The target was a lipoyl-binding domain-containing protein from an unclassified member of Candidatus Rokubacteria.

Target sequence: MATVERYRFPPDLWYESREHLWVRVERGDAGGAAPDVGRDGAPTVTIGIDEMGQEALGEVVYVDLLGAGAAVRRGAALGSLEAEKMVRPVLAPVSGTLLDVNDALLAAPRLLNSDPYGAGWLVRIRASRWEAERADLLHGDEAVAAWARRELEAER

The binding site spanned strand residues V61, Y62, E82, A83, M86 and V87, loop residues E59, E84 and K85, and helical residues D103, L106, A107, P109 and R110. It thus offered nonpolar surfaces among charged, mostly acidic, side chains. The binder was an 85-residue minibinder that faced this site with an N-terminal loop and two helices.

Starting binder sequence: MKERRLLTKEDWEKLDVMNEHFAKALELAETPEEKEKLKKIFKKGYPEIIEQMKLGELDEEFAREFMRPFLRTIPENEAKRAARQ

Folding the sequences together gives this model.
Amino acid sequence: MATVERYRFPPDLWYESREHLWVRVERGDAGGAAPDVGRDGAPTVTIGIDEMGQEALGEVVYVDLLGAGAAVRRGAALGSLEAEKMVRPVLAPVSGTLLDVNDALLAAPRLLNSDPYGAGWLVRIRASRWEAERADLLHGDEAVAAWARRELEAER
Amino acid sequence: MKERRLLTKEDWEKLDVMNEHFAKALELAETPEEKEKLKKIFKKGYPEIIEQMKLGELDEEFAREFMRPFLRTIPENEAKRAARQ
Repeated sequence: MATVERYRFPPDLWYESREHLWVRVERGDAGGAAPDVGRDGAPTVTIGIDEMGQEALGEVVYVDLLGAGAAVRRGAALGSLEAEKMVRPVLAPVSGTLLDVNDALLAAPRLLNSDPYGAGWLVRIRASRWEAERADLLHGDEAVAAWARRELEAER
Repeated sequence: MKERRLLTKEDWEKLDVMNEHFAKALELAETPEEKEKLKKIFKKGYPEIIEQMKLGELDEEFAREFMRPFLRTIPENEAKRAARQ
């Protein structure tokens, strides 16, 4: 686990550094408990906002996300987050098809603030270009910690 | 020009009550179709509530009408569950 000042970054996640999104590659078991991976081997990934991102956003009042079945390209908006002072888009960190959307965020949008790595997840995507696109994401405690330190120094 | 303001403590308390009732209505909904109806109603009206609050101009009658479907379905579905027991 990388921890920089008061911010923690769980291990085994990939981080989209510009938008402060985390990406978890979901693992199926031998019985196929995970969503279909597809014939091309595309994994299912879960997307959320990291602890620095949720703090910078502030208290979330509304979450608007595309529905399951929607196709997105990396960098395209898959929704928006409205906080007290700002609205920001959710830019897809990877290309693919939305498999699931966290409807709990409709009634409890502040889960993004209180549990960003758990109950505050945003969407699950079948990541059709994962192997190519993961190259642009941060992975590993040392790389993540270095990035987080640079982000905090730039804010000062 | 009308400036947007931060949500007051009272605004947040009203939002919490609205969210609580919406969540309860979803929990008690008996079918996926009923849940989708409730979500559509919420998605249509709730952003307007937020906008009105940020402008300091919450229309109380609008808020009451927005909440009416959720407040109505809760006791209806509770009664249906009680009748099955």

All structures and binding outcomes described here came from computation, and none was measured. Each candidate was made from, and compared with, the template, meaning the best design up to that point. Mutations always refer to the binder.

## Candidate 1: D16Q+P47W

In the starting design, D16 in helix 1 formed a salt bridge with target R110, and P47 in helix 2 rested against target Y62. Replacing both was predicted to destabilize the complex severely, and the candidate could not be placed reliably on the target. Glutamine lacks the charge for a salt bridge, and tryptophan may have been too bulky for the space proline occupied; either could have been responsible.

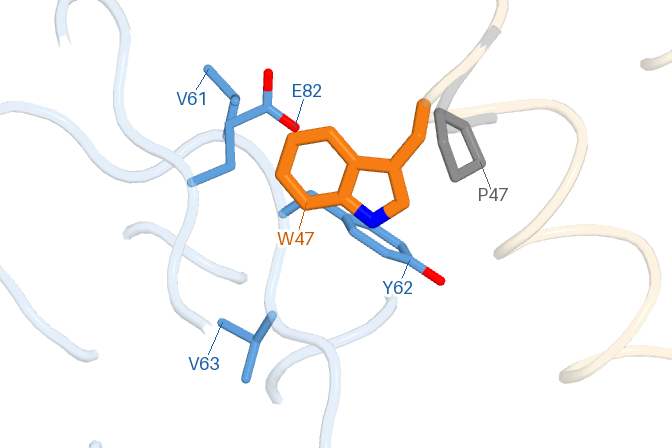
P47W overlaid on the template near target V61, Y62 and E82, with the old side chain gray, the new one orange and target residues blue. Throughout, dashed lines are the polar contacts of just the one model drawn; the text counts only contacts that most of the models share.

## Candidate 2: W12I+I50V

W12 in helix 1 lay against target E59, V61 and R110 and hydrogen-bonded to E84, while I50 in helix 2 contacted target V61. With both side chains made smaller, predicted affinity was lower. I12 retained only target E84, and V50 merely grazed target V61 and E82. Binder L7, L15 and Y46 gained contacts with target V61, but these apparently did not offset the losses, which included L6 and L7 leaving target E84.

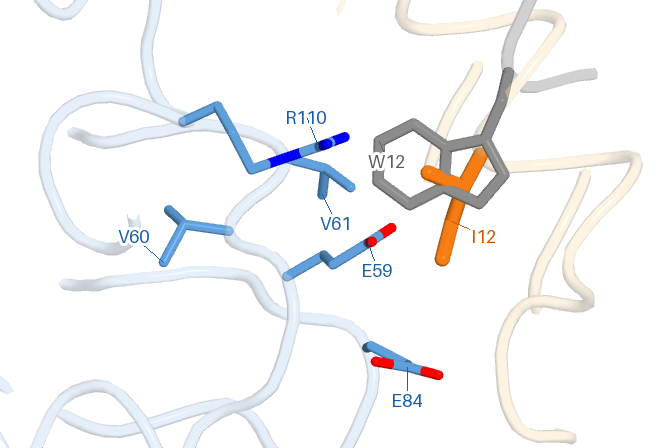
W12I beside target E59, V61, E84 and R110.

## Candidate 3: L6K+D16P+Y46P

These mutations replaced loop residue L6, which touched target E84 and K85, D16, the partner of target R110, and Y46 in helix 2, which leaned on target Y62. The combination was predicted to be strongly deleterious, and no dependable bound structure emerged. Proline cannot donate a backbone hydrogen bond, so adding one to each helix may have distorted both, besides removing the original side chains.

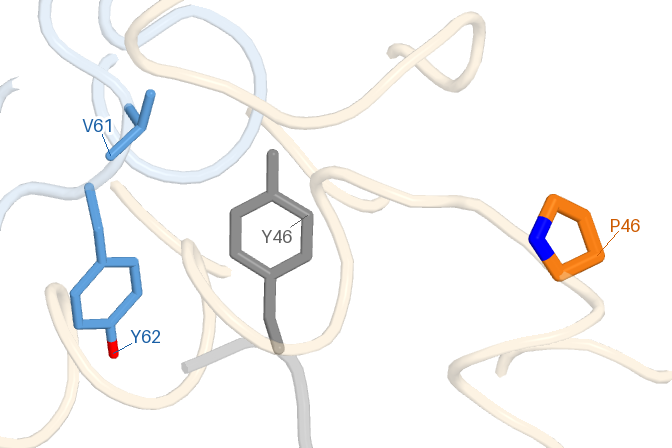
Y46P overlaid on the template beside target V61 and Y62.

## Candidate 4: L6K+W12K

Lysines replaced L6, next to target E84 and K85, and W12, which reached target E59, V61, E84 and R110. Predicted affinity was much lower. K12 did form salt bridges with target E59 and E84, but K6 hardly reached E84, and binder L7 and K54 lost their contacts with it. Exposed ion pairs compete with water, and these probably could not repay the lost nonpolar packing.

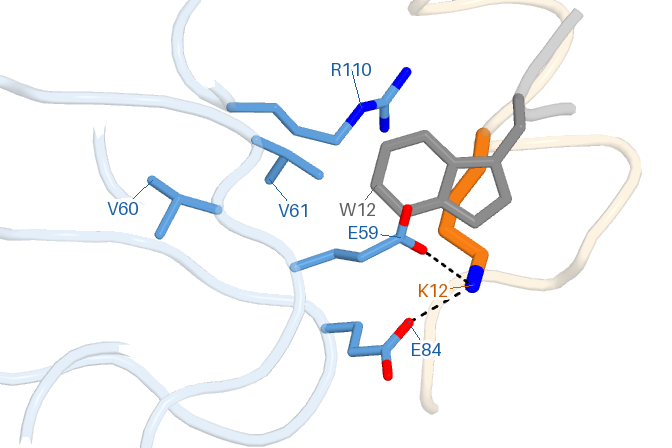
W12K among target E59, V61, E84 and R110.

## Candidate 5: D16N+A23P

Both mutations fell in helix 1, where D16 paired with target R110 and A23 just brushed target A107. They were predicted to destabilize the complex greatly, leaving the binder's position uncertain. Asparagine keeps the shape of aspartate without its charge, but the proline could have disrupted the helix, so the result did not isolate the value of the salt bridge.

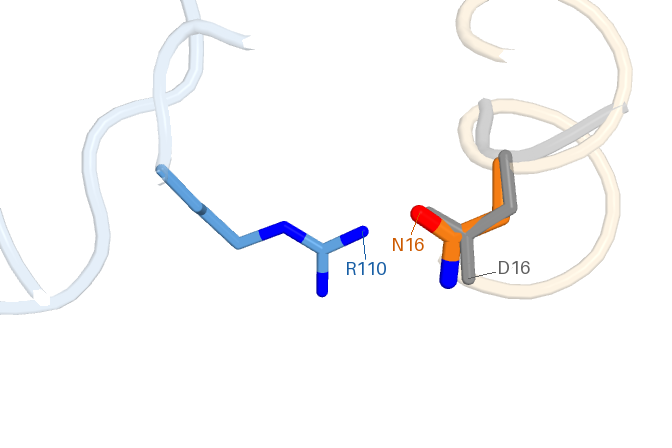
D16N overlaid on the template next to target R110.

## Candidate 6: L7I+F22Q+K43E

Loop residue L7 contacted target E84, F22 in helix 1 covered target L106 and A107, and K43 in helix 2 also lay against L106. Predicted affinity for the triple mutant was far lower, with no trustworthy interface to inspect. One plausible cause was the loss of nonpolar cover around target L106, since glutamine and glutamate offer less hydrocarbon surface than phenylalanine and lysine.

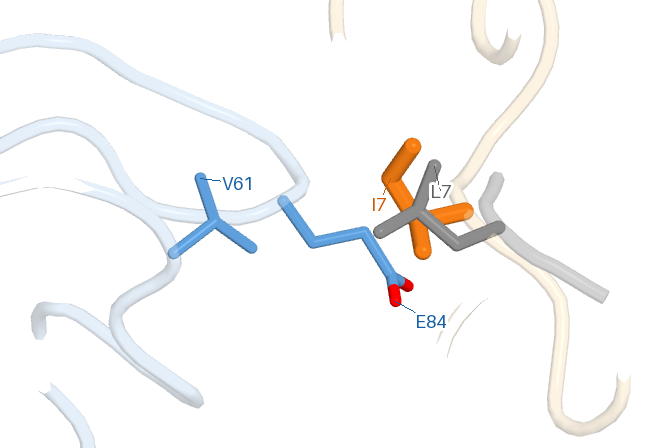
L7I overlaid on the template near target V61 and E84.

## Candidate 7: F42V+P47S

In helix 2, F42 sat against target L106 and P47 against target Y62. This pair of mutations was predicted to be deleterious. V42 touched both target residues, but S47 only skimmed Y62 and E82. Binder K43 traded target L106 for a salt bridge with target D64, and binder F22 lost target A107. Looser nonpolar packing likely outweighed the added ion pair.

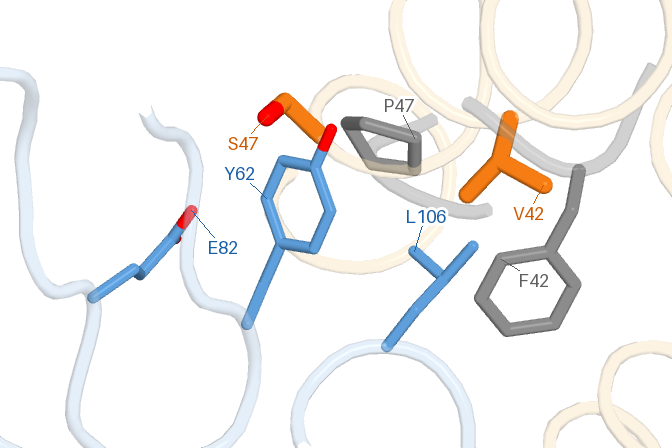
F42V+P47S with target Y62, E82 and L106.

## Candidate 8: F22W+K54P

F22 contacted target L106 and A107. K54 in helix 2 formed a salt bridge with target E82, hydrogen-bonded to the backbone of A83 and E84, and lay along E84. Mutating both gave a much lower predicted affinity and no well-defined binding mode. The larger ring may have crowded the target helix, while proline could not supply the lysine's polar contacts and may have strained the binder's backbone.

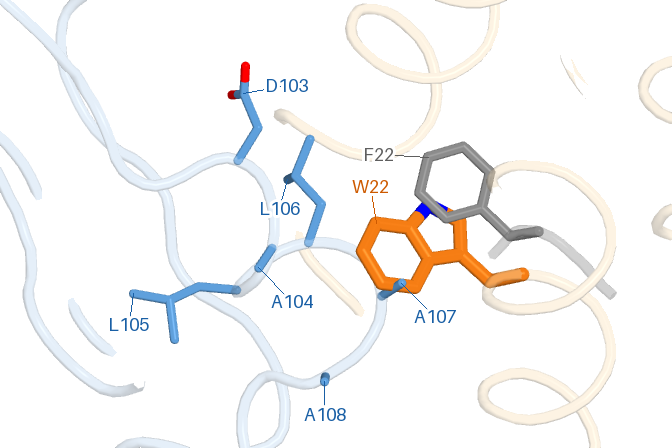
F22W overlaid on the template near target D103, L106 and A107.

## Candidate 9: L6E+W12L

The template was still the starting design, with L6 against target E84 and K85, and W12 contacting target E59, V61, E84 and R110. The two mutations were predicted to stabilize the complex, and this candidate became the template.

L12 rested on target E59 and E84. E6 stayed against target K85, though close to the like charge of E84. Binder L7 and L15 now reached target V61, and L7 formed a backbone-to-backbone hydrogen bond with target E84, which binder K54 released. Leucine may have let the loop settle against the target. Because the new V61 contacts had also appeared in candidate 2, the backbone bond and the retained I50 were likelier explanations for the difference, though neither mutation could be credited alone.

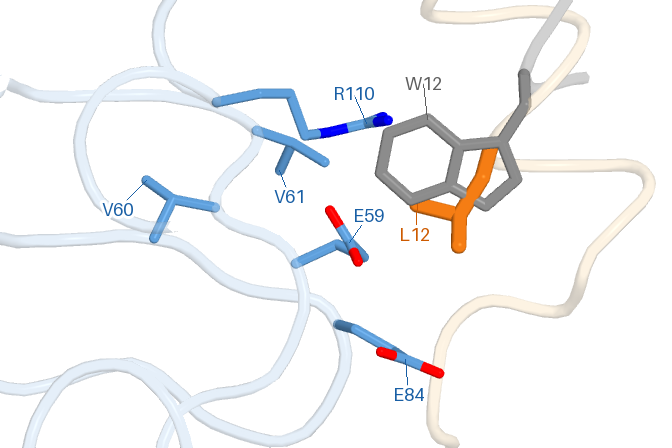
W12L beside target E59, V61, E84 and R110.

## Candidate 10: N19E+F22I+K39R

In the new template, N19 in helix 1 lightly touched target L106, A107 and P109, and F22 covered L106 and A107. K39 in helix 2 paired with target D103 and lay against L106. Together the mutations were predicted to be highly deleterious, and no reliable bound arrangement was found. A charge beside this nonpolar patch, the loss of the aromatic ring or a poorly fitting arginine could each have contributed.

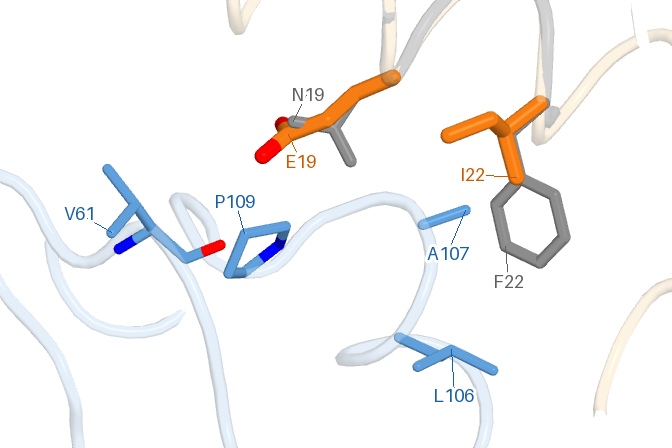
N19E+F22I overlaid on the template near target V61, L106, A107 and P109.

## Candidate 11: N19Q+H21I+K54G

N19 made only glancing contact with target L106, A107 and P109, and H21, also in helix 1, had no persistent target partner. K54 still held target E82 and the backbone of A83. Predicted affinity was higher, and all three mutations joined L6E+W12L in the template.

Q19 hydrogen-bonded to the backbone of target L106 and packed against P109, probably helped by its extra methylene group. Neither I21 nor G54 engaged the target steadily, but binder R4 now hydrogen-bonded to the backbone of target A83 and E84, perhaps using space the lysine had vacated. These gains apparently outweighed the lost salt bridge and a new closeness between binder D16 and the similarly charged target E59. The share of each mutation remained unknown.

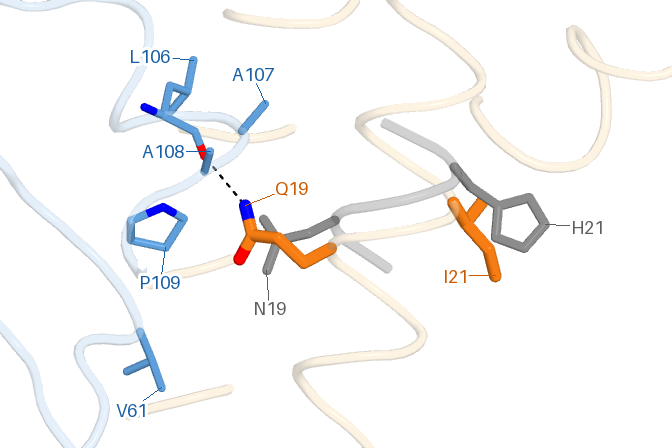
N19Q+H21I with target V61, L106, A107 and P109.

## Candidate 12: D16E+A23S

D16 now sat near target E59 while keeping its salt bridge to R110, and A23 barely reached target A107. These two conservative mutations were predicted to destabilize the complex sharply, and the interface could no longer be defined. The template's contacts did not readily explain so large an effect. A longer acid might have fitted poorly between target R110 and E59, or serine might have weakened the helix.

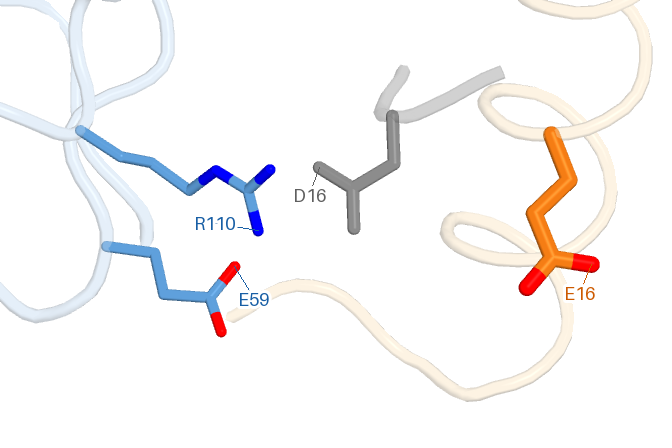
D16E overlaid on the template near target E59 and R110.

## Candidate 13: L7D+Y46L+I50T

L7 touched target V61 and E84 and shared a backbone hydrogen bond with the latter. Y46 leaned on target Y62, and I50 contacted target V61, Y62 and E82. Predicted affinity was far lower after the three mutations, with no credible placement of the binder. Aspartate was probably repelled by target E84, while the other changes may have thinned the packing over target V61 and Y62.

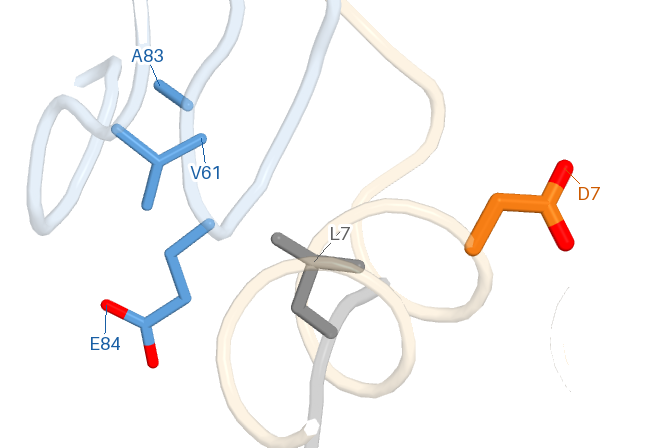
L7D overlaid on the template beside target V61, A83 and E84.

## Candidate 14: F42R+Y46L+I50V

This candidate altered successive turns of helix 2: F42 on target L106, Y46 on target Y62, and I50 on target V61, Y62 and E82. The set was predicted to be severely deleterious, and its contacts could not be assigned with confidence. One charged and two smaller side chains likely broke up the hydrophobic stripe that this helix presented to the target.

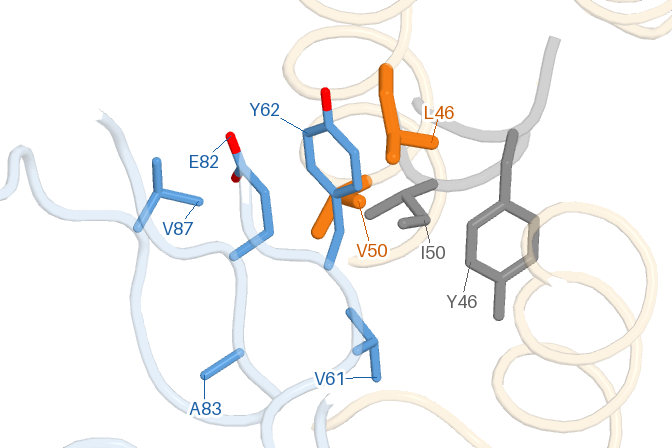
Y46L+I50V with target V61, Y62, E82, A83 and V87.

## Candidate 15: F22M+F42W+Y46E

Three aromatic residues were exchanged: F22 against target L106 and A107, F42 against target L106, and Y46 against target Y62. A large destabilization of the complex was predicted, without a clear bound geometry. Glutamate was probably a poor partner for the ring of target Y62. Methionine and tryptophan remained hydrophobic, but their shapes may not have suited target L106.

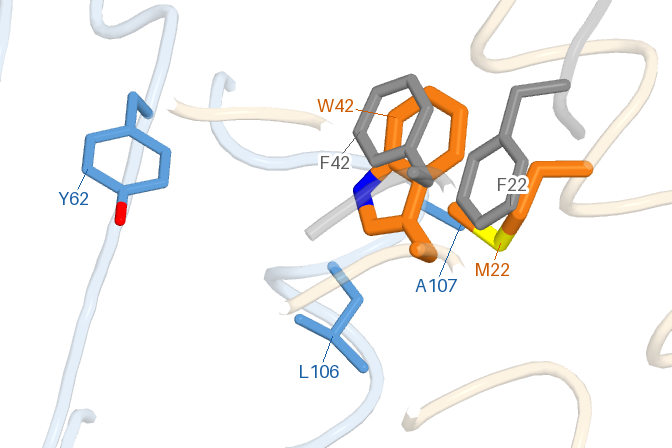
F22M+F42W with target Y62, L106 and A107.

## The resulting design

The best design overall was candidate 11, which carried L6E+W12L+N19Q+H21I+K54G and had a higher predicted affinity than the starting design.

Final binder sequence: MKERRELTKEDLEKLDVMQEIFAKALELAETPEEKEKLKKIFKKGYPEIIEQMGLGELDEEFAREFMRPFLRTIPENEAKRAARQ

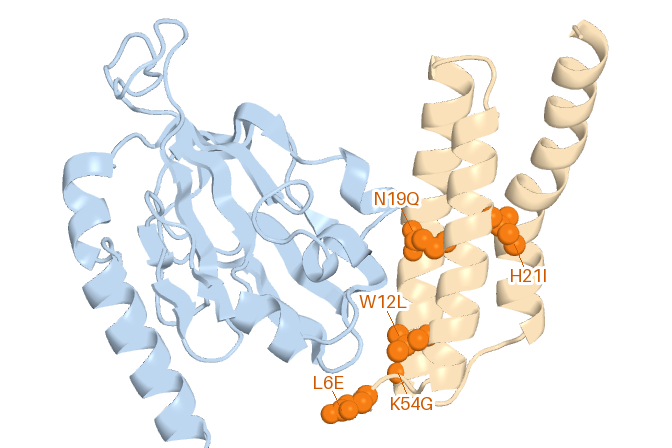
The whole final complex, with the target pale blue, the binder pale orange and side chains that differ from the start as orange spheres.

## What the target wanted from a binder

The predictions favored hydrophobic cover over two target patches: binder L7, L15, Y46, P47 and I50 over V61 and Y62, and binder F22 and F42, flanked by K39 and K43, over L106. Around these, the best design kept salt bridges from D16 to target R110 and from K39 to target D103. Both predicted gains came with new hydrogen bonds to the target's backbone, first from L7, then from Q19 and R4. Leucine at binder position 12 was favored together with glutamate at 6, and a neutral glutamine at 19 together with isoleucine at 21 and glycine at 54.

Since every candidate combined mutations, preferences at single positions remained inferences. With that caution, the predictions argued against new prolines within the helices, replacing D16, reshaping the aromatic residues at 22, 42 and 46, shrinking I50, and trading nonpolar packing at 7 or 12 for charge, even when that charge could form salt bridges with the target's acidic residues.